# Side-chain recognition in a minibinder for the ATP synthase epsilon chain

The target was the ATP synthase epsilon chain from Planctomycetaceae.

Target sequence: MALGDSLRLTVVTPEKPVIDQVVRSVQFPLADGMTGVLPGRAPLIGRLGYDELVFIDDSGESRYFVDGGFVQIAQNVVTILTSSCRPVSSLTRDEASKVLDAALARKATSDNEVSQRQKDQNRARRMLALADQ

Starting binder: SEEAQKKLEEMKAAVRKRWRQAMDKIDEMDDAYKEELRRKAEENGGLSPELREKIYAKAFVRYSKFFNGFLKEELKMKAAVAAQ

In silico complex, binder last:
Amino acid sequence: MALGDSLRLTVVTPEKPVIDQVVRSVQFPLADGMTGVLPGRAPLIGRLGYDELVFIDDSGESRYFVDGGFVQIAQNVVTILTSSCRPVSSLTRDEASKVLDAALARKATSDNEVSQRQKDQNRARRMLALADQ
Amino acid sequence: SEEAQKKLEEMKAAVRKRWRQAMDKIDEMDDAYKEELRRKAEENGGLSPELREKIYAKAFVRYSKFFNGFLKEELKMKAAVAAQ
């Protein structure tokens, strides 16, 4: 794979590196929506959302769920720091429903607590939607 | 052994605490960046593309310095944990 045709994708969690490979493209969630990256992308650091990480390599498409964090793009290297990175196929409706129930039961009184509860609910709903696929 | 497993869990907890602290620090830098954008927009009656890019470039240097430092330490710690 020629240098101009590829990216290096590295995904690290608190426990271990999870992904470290060459890819043709990657998509990941930023605060304002899904962002796609091809070789030659300008440098960027951004806050990672709660949604799919999707990349394409010579074997096809791979789909993971990422759980917040940060992404850096520099010189065709995409580095993601996230709390969790697991295959979408490993998500189950039962697990996602329990996460949603917990998020709905969380009490919030301050504006910050209400905002965080909303984010927790949105995260759980994305997990549920992906589990139903 | 039970003692080794307990020490491993304590190390994992310390790593997660450092991740939380790093996330908080980056959020503080992001808040400062957004405030600078807001302040400059008020001062100038808006933001030209050139001014916006200059402000972003300055913030990017600060973020990259912190991000690269944090990543370096995290990979070092993960190598140490894997060796146990």
């Amino acid at each position: 794979m020629a240098l101009g045709d590829s990216l290096r994708l590295t995904v690290v969690t608190p426990e271990k590196p999870v992904i470290d490979q060459v890819v043709r493209s990657v998509q990941f969630p930023l605060a304002d929506g899904m962002t796609g990256v091809l070789p030659g992308r300008a440098p960027l650091i951004g806050r990672l959302g709660y949604d799919e990480l999707v990349f394409i390599d010579d074997s096809g498409e791979s789909r993971y769920f990422v759980d917040g964090g940060f992404v850096q793009i520099a010189q065709n290297v995409v580095t993601i720091l996230t709390s969790s990175c697991r295959p979408v196929s490993s998500l189950t409706r039962d697990e996602a429903s329990k996460v949603l129930d917990a998020a709905l039961a969380r009490k919030a009184t301050s504006d910050n607590e209400v905002s965080q509860r909303q984010k927790d609910q949105n995260r759980a709903r994305r997990m549920l939607a992906l589990a139903d696929q | 052994s039970e003692e080794a497993q307990k020490k491993l869990e304590e190390m994992k907890a310390a790593v997660r605490k450092r991740w939380r602290q790093a996330m908080d620090k980056i959020d503080e830098m992001d808040d400062a960046y957004k405030e600078e954008l807001r302040r400059k927009a008020e001062e100038n009656g808006g933001l030209s593309p050139e001014l916006r890019e200059k402000i972003y470039a300055k913030a990017f240097v600060r973020y990259s310095k912190f991000f690269n430092g944090f990543l370096k330490e995290e990979l070092k710690m993960k190598a140490a944990v894997a060796a146990q």

All structures and binding outcomes described here were computed by a model, and none was measured.

## Aromatic side chains against the target's strands

The first step was W19Y, in helix 1 of the binder, where tryptophan lay against the target's V12, T13, P14, L81 and T82. The variant was predicted to bind worse and was set aside. Tyrosine hydrogen-bonded to the backbone of target S83 but lost V12 and T13, suggesting that the broad indole surface was worth more than the new polar bond.

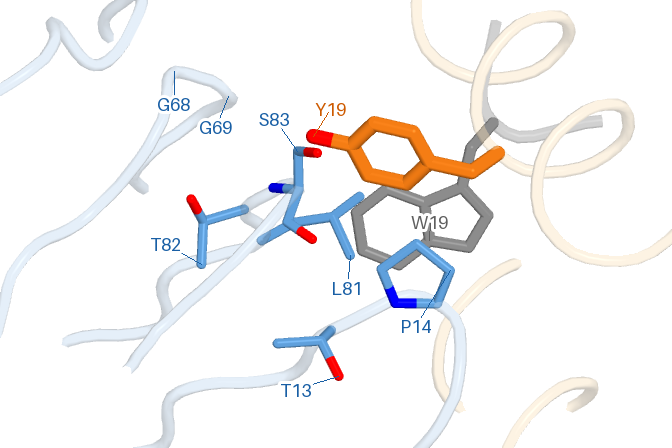
W19Y near target T13, P14, L81, T82 and S83, with the old side chain gray, the new one orange and target residues blue. The close-ups each come from a single predicted structure, whose polar contacts are dashed; the text goes by what most predictions agree on, which may be fewer bonds.

In helix 2, F60M replaced a ring that rested on the target's P43, L44 and I45. The change was predicted to be neutral and was not kept. Methionine reached the same residues, so this patch seemed to need hydrophobic cover more than an aromatic ring.

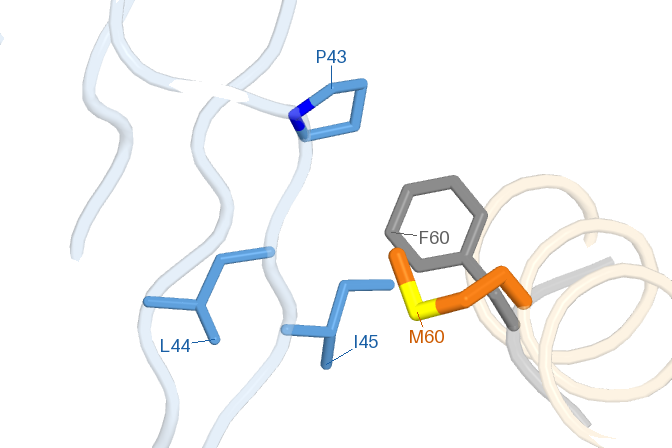
F60M beside target P43, L44 and I45.

F70Y added a hydroxyl to the binder's F70, which touched target L81. By the model, this variant was less likely to bind, and phenylalanine stayed. Tyrosine still met L81, but binder W19 lost target V12 and T13, and binder M23 lost target G69. Accommodating the hydroxyl may have disturbed the neighboring packing.

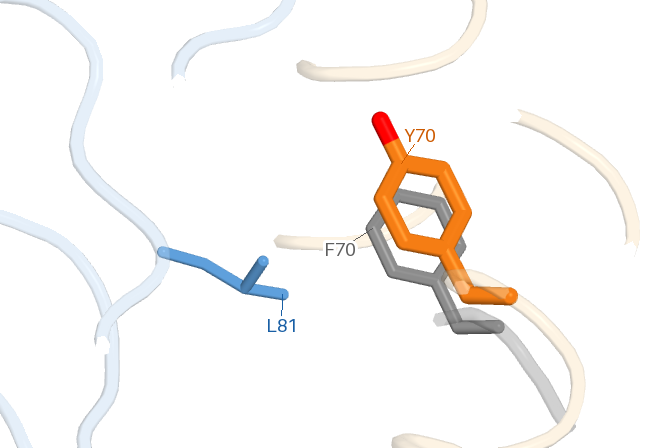
The binder's F70Y change next to target L81.

## Around the target's F70 and R47

I26L exchanged a helix 1 isoleucine, in contact with target F70, for its isomer. The variant was predicted to bind far better and became the parent, the design on which further changes were made.

Leucine touched the same ring, and binder D27 now did too. Binder Y56 gained a hydrogen bond to the backbone of target I45 and binder K78 reached target P17, while binder M23 lost target G69. Leucine branches farther from the backbone and suits a helix better than isoleucine, which may have let the binder seat more comfortably.

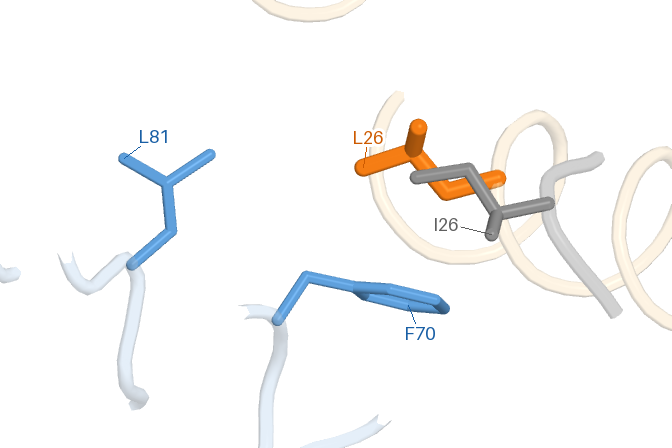
I26L with target F70 and L81.

D31N removed the charge from a helix 1 aspartate that formed a salt bridge with target R47. Predicted binding hardly moved, and the parent was retained. Asparagine hydrogen-bonded to the same arginine, apparently an adequate substitute for the ion pair.

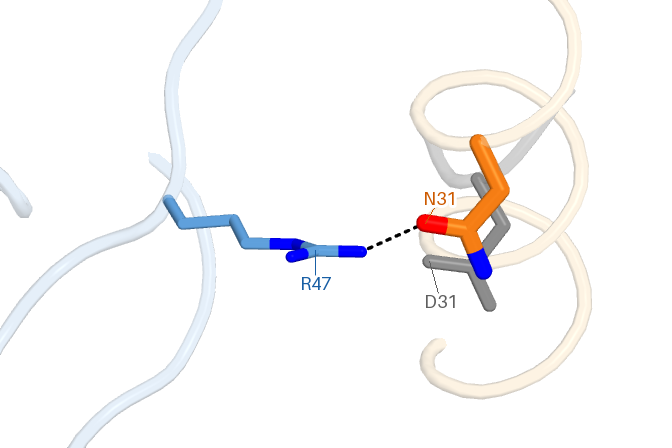
D31N facing target R47.

The next step, Y63W, enlarged a helix 2 ring that leaned on target I45. By the model, the variant was about as likely to bind as the parent, and it was not adopted. Tryptophan touched both I45 and target F70, but the cost of fitting its bulk may have offset the added contact.

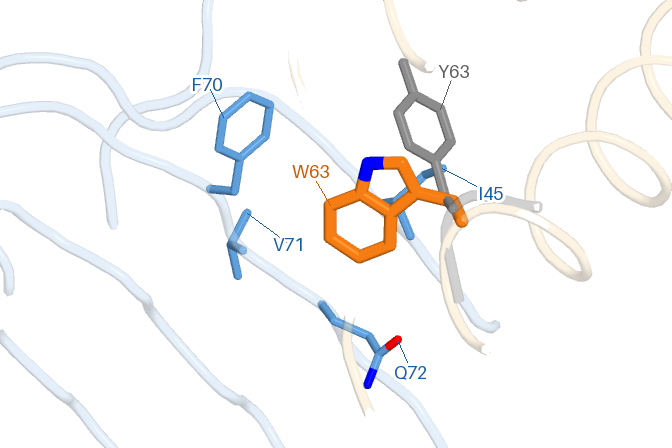
Y63W among target I45, F70, V71 and Q72.

## The target's P14 to P17 segment

R16K shortened a helix 1 side chain that lay on target P14 and paired with target E15. The change was predicted to be neutral, so arginine remained. Lysine only grazed E15, implying that the original contacts contributed little.

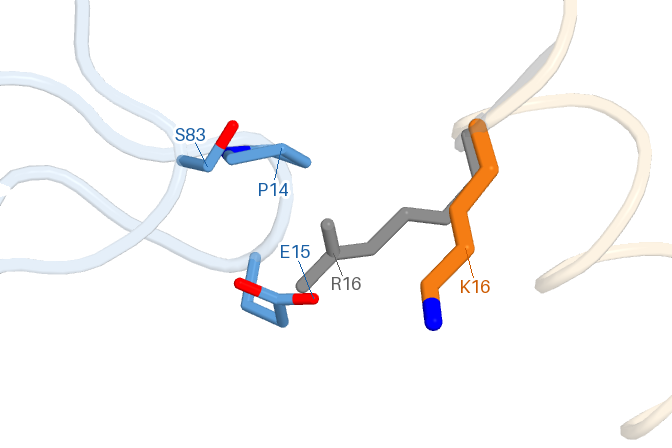
R16K near target P14, E15 and S83.

L75F put a ring in place of a helix 2 leucine at the fringe of target V12 and P17. It was predicted to weaken binding and was dropped. Phenylalanine settled against P17, but binder V15 lost target P14. The larger group perhaps nudged this end of the binder away from the loop.

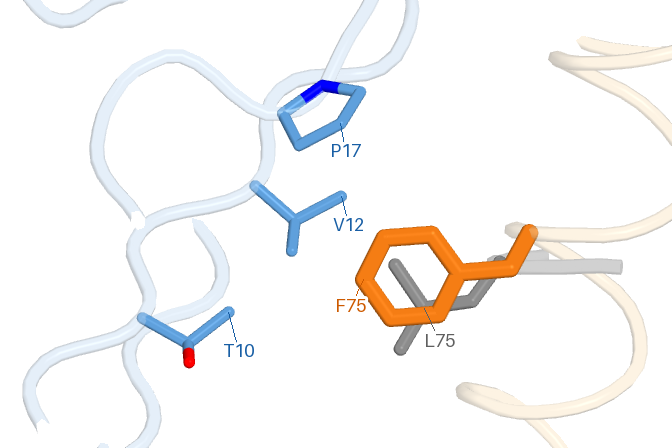
L75F alongside target T10, V12 and P17.

## The hydrophobic face of helix 2

F60M was tried again, now in the parent carrying L26, where F60 still covered target P43, L44 and I45. The variant was predicted to bind about equally well and was not carried forward. Methionine again preserved these contacts, supporting the view that either nonpolar shape would serve.

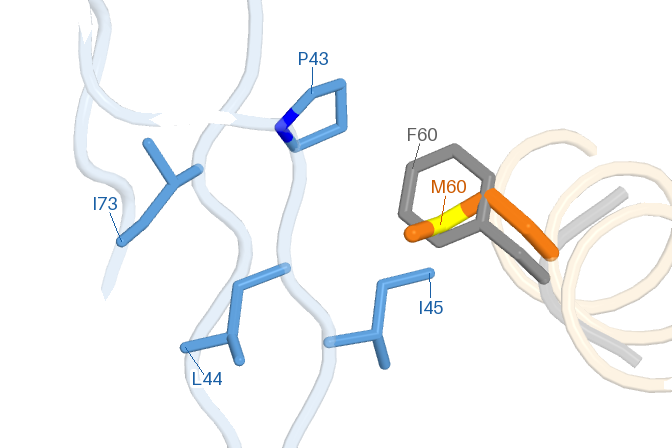
F60M with target P43, L44, I45 and I73.

F67T placed a small polar residue where phenylalanine had spanned the target's F70, Q72, T79 and L81. The change was predicted to be deleterious and was discarded. Threonine merely brushed Q72 and L81, and binder L71 lost target T79. Removing the ring probably left a hollow in the middle of the interface.

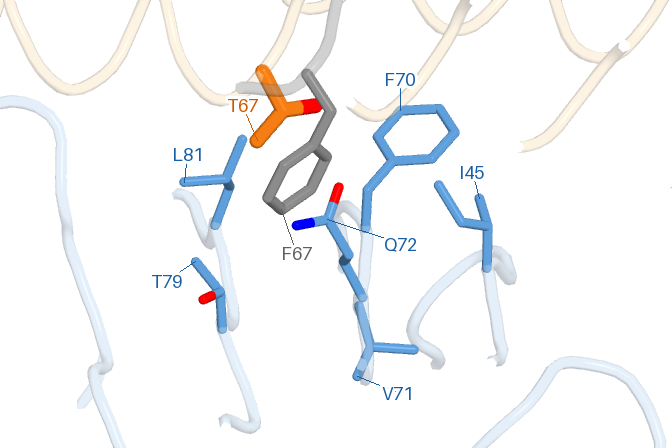
F67T opposite target I45, F70, Q72, T79 and L81.

One helical turn along, L71S replaced a leucine that sat against target T79. The model made this variant less likely to bind, and leucine stayed. Serine scarcely reached target T79 and L81. Binder L75 gained contact with target T10 and V12, but that seemingly did not repay the loss of nonpolar surface.

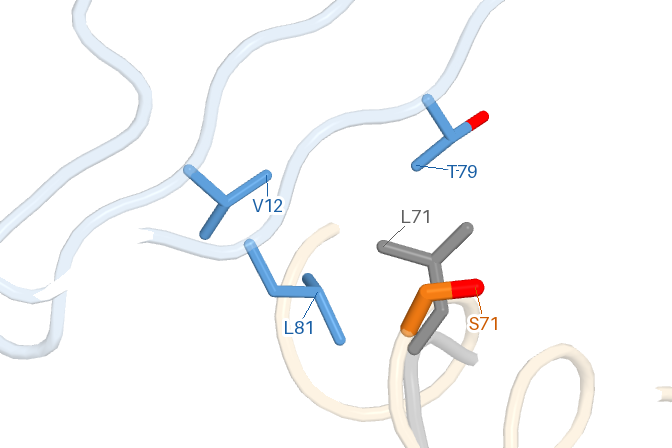
L71S near target V12, T79 and L81.

Y63M exchanged the tyrosine on target I45 for a flexible thioether chain. It was predicted to strengthen binding, and the design with I26L/Y63M became the parent. Methionine touched both I45 and target F70. Tryptophan had done so without a predicted benefit, so the extra contact alone was not the explanation. A slender, adaptable chain may simply have fitted this space better than either ring.

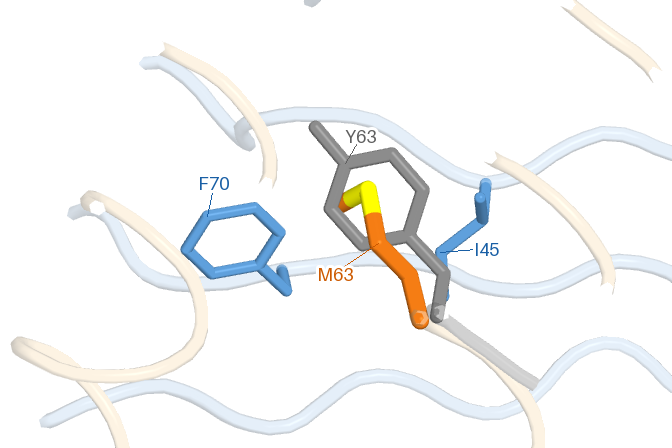
Y63M with target I45 and F70.

## The P14 loop and the polar contacts

V15F enlarged a helix 1 valine that rested on target P14. The variant was predicted to bind far worse and was rejected. Phenylalanine still touched the proline, while binder R16 no longer did. That loss had been tolerated in other steps, so the contacts did not explain so large an effect. Crowding against the loop was one possibility.

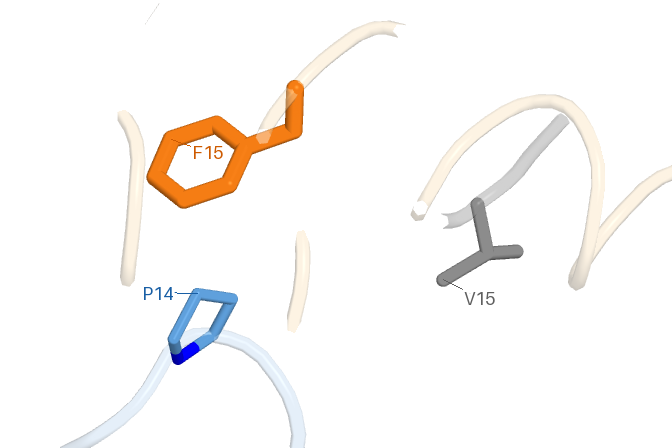
V15F at target P14, with the old binder laid onto the new pose.

D30A deleted a helix 1 carboxylate that formed a salt bridge with target R47. The predicted effect was neutral, and the parent stood. Alanine made no lasting contact with the target. With binder D27 and D31 available to the same arginine, this bridge was probably redundant.

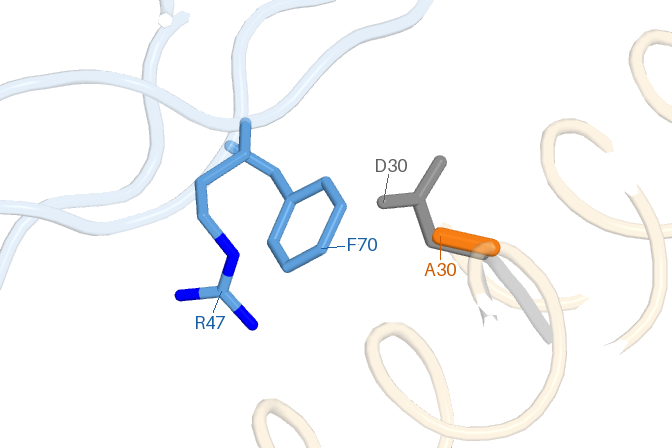
D30A near target R47 and F70.

D31E lengthened the adjacent aspartate, another partner of target R47. Binding was predicted to stay much the same, and aspartate was retained. Glutamate made only glancing contact with the arginine. As with D31N, a close ion pair at this position appeared dispensable.

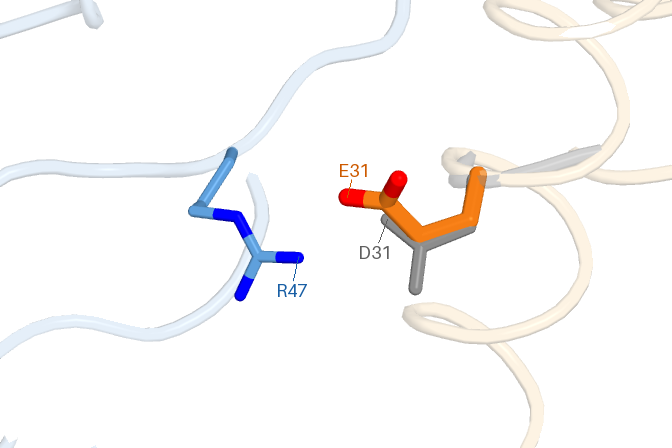
D31E beside target R47.

S64W introduced an indole in place of a helix 2 serine that hydrogen-bonded to target Q72. The change was predicted to be strongly deleterious and was not kept. The model could not place this binder reliably, so its new contacts were unknown. A clash with the target's strands was plausible, though it could not be separated from loss of the hydrogen bond.

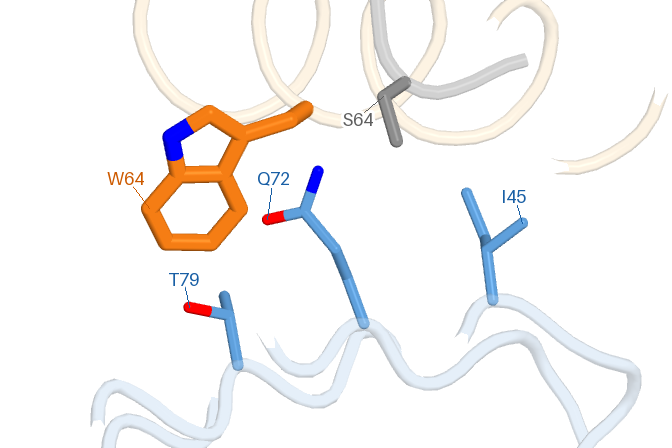
S64W laid onto the earlier design's pose, near target I45, Q72 and T79.

R16E reversed the charge of the arginine that touched target P14 and bridged to target E15. The variant was predicted to bind about as well as the parent, which remained in place. Glutamate kept the proline contact and sat close to the like-charged E15. Together with R16K, this suggested that charge mattered little here, perhaps because water screened it.

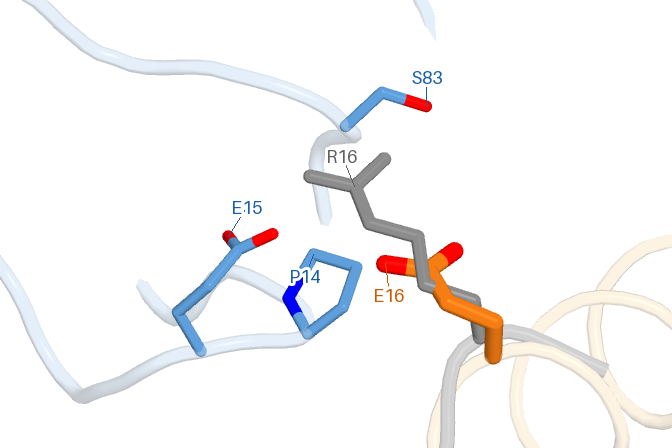
R16E with target P14, E15 and S83.

## The interface as a whole

The best design of the series carried I26L/Y63M. It was predicted to bind far better than the starting binder, and its interface was modelled with confidence.

Final binder: SEEAQKKLEEMKAAVRKRWRQAMDKLDEMDDAYKEELRRKAEENGGLSPELREKIYAKAFVRMSKFFNGFLKEELKMKAAVAAQ

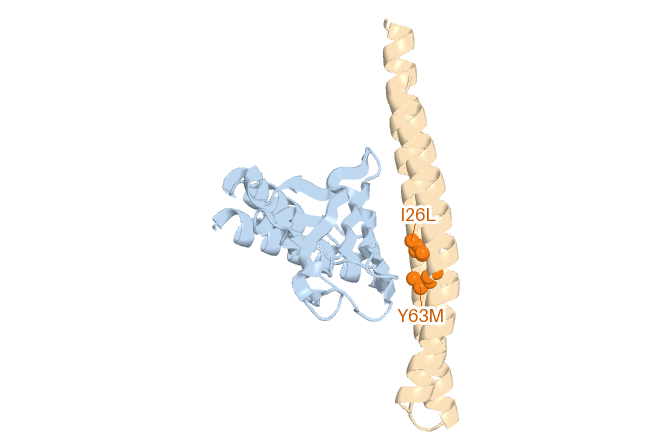
The final complex, with the target pale blue, the binder pale orange and the changed side chains, L26 and M63, as orange spheres.

The predictions favored a closely fitted hydrophobic surface over the target's I45, F70, T79 and L81, extending to its P14 loop. On the binder, that meant large aromatics at W19 and F67, a ring without a hydroxyl at F70, and a nonpolar chain at L71. Against the target's F70, shape appeared to count more than size, with leucine preferred at binder position 26 and methionine at 63. Binder position 60 accepted phenylalanine or methionine.

Salt bridges from binder positions 16, 30 and 31 could each be given up singly at little predicted cost. The predictions disfavored small polar residues at binder positions 67 and 71, a ring at 75 and, most strongly, bulky aromatics in place of the binder's small V15 and S64.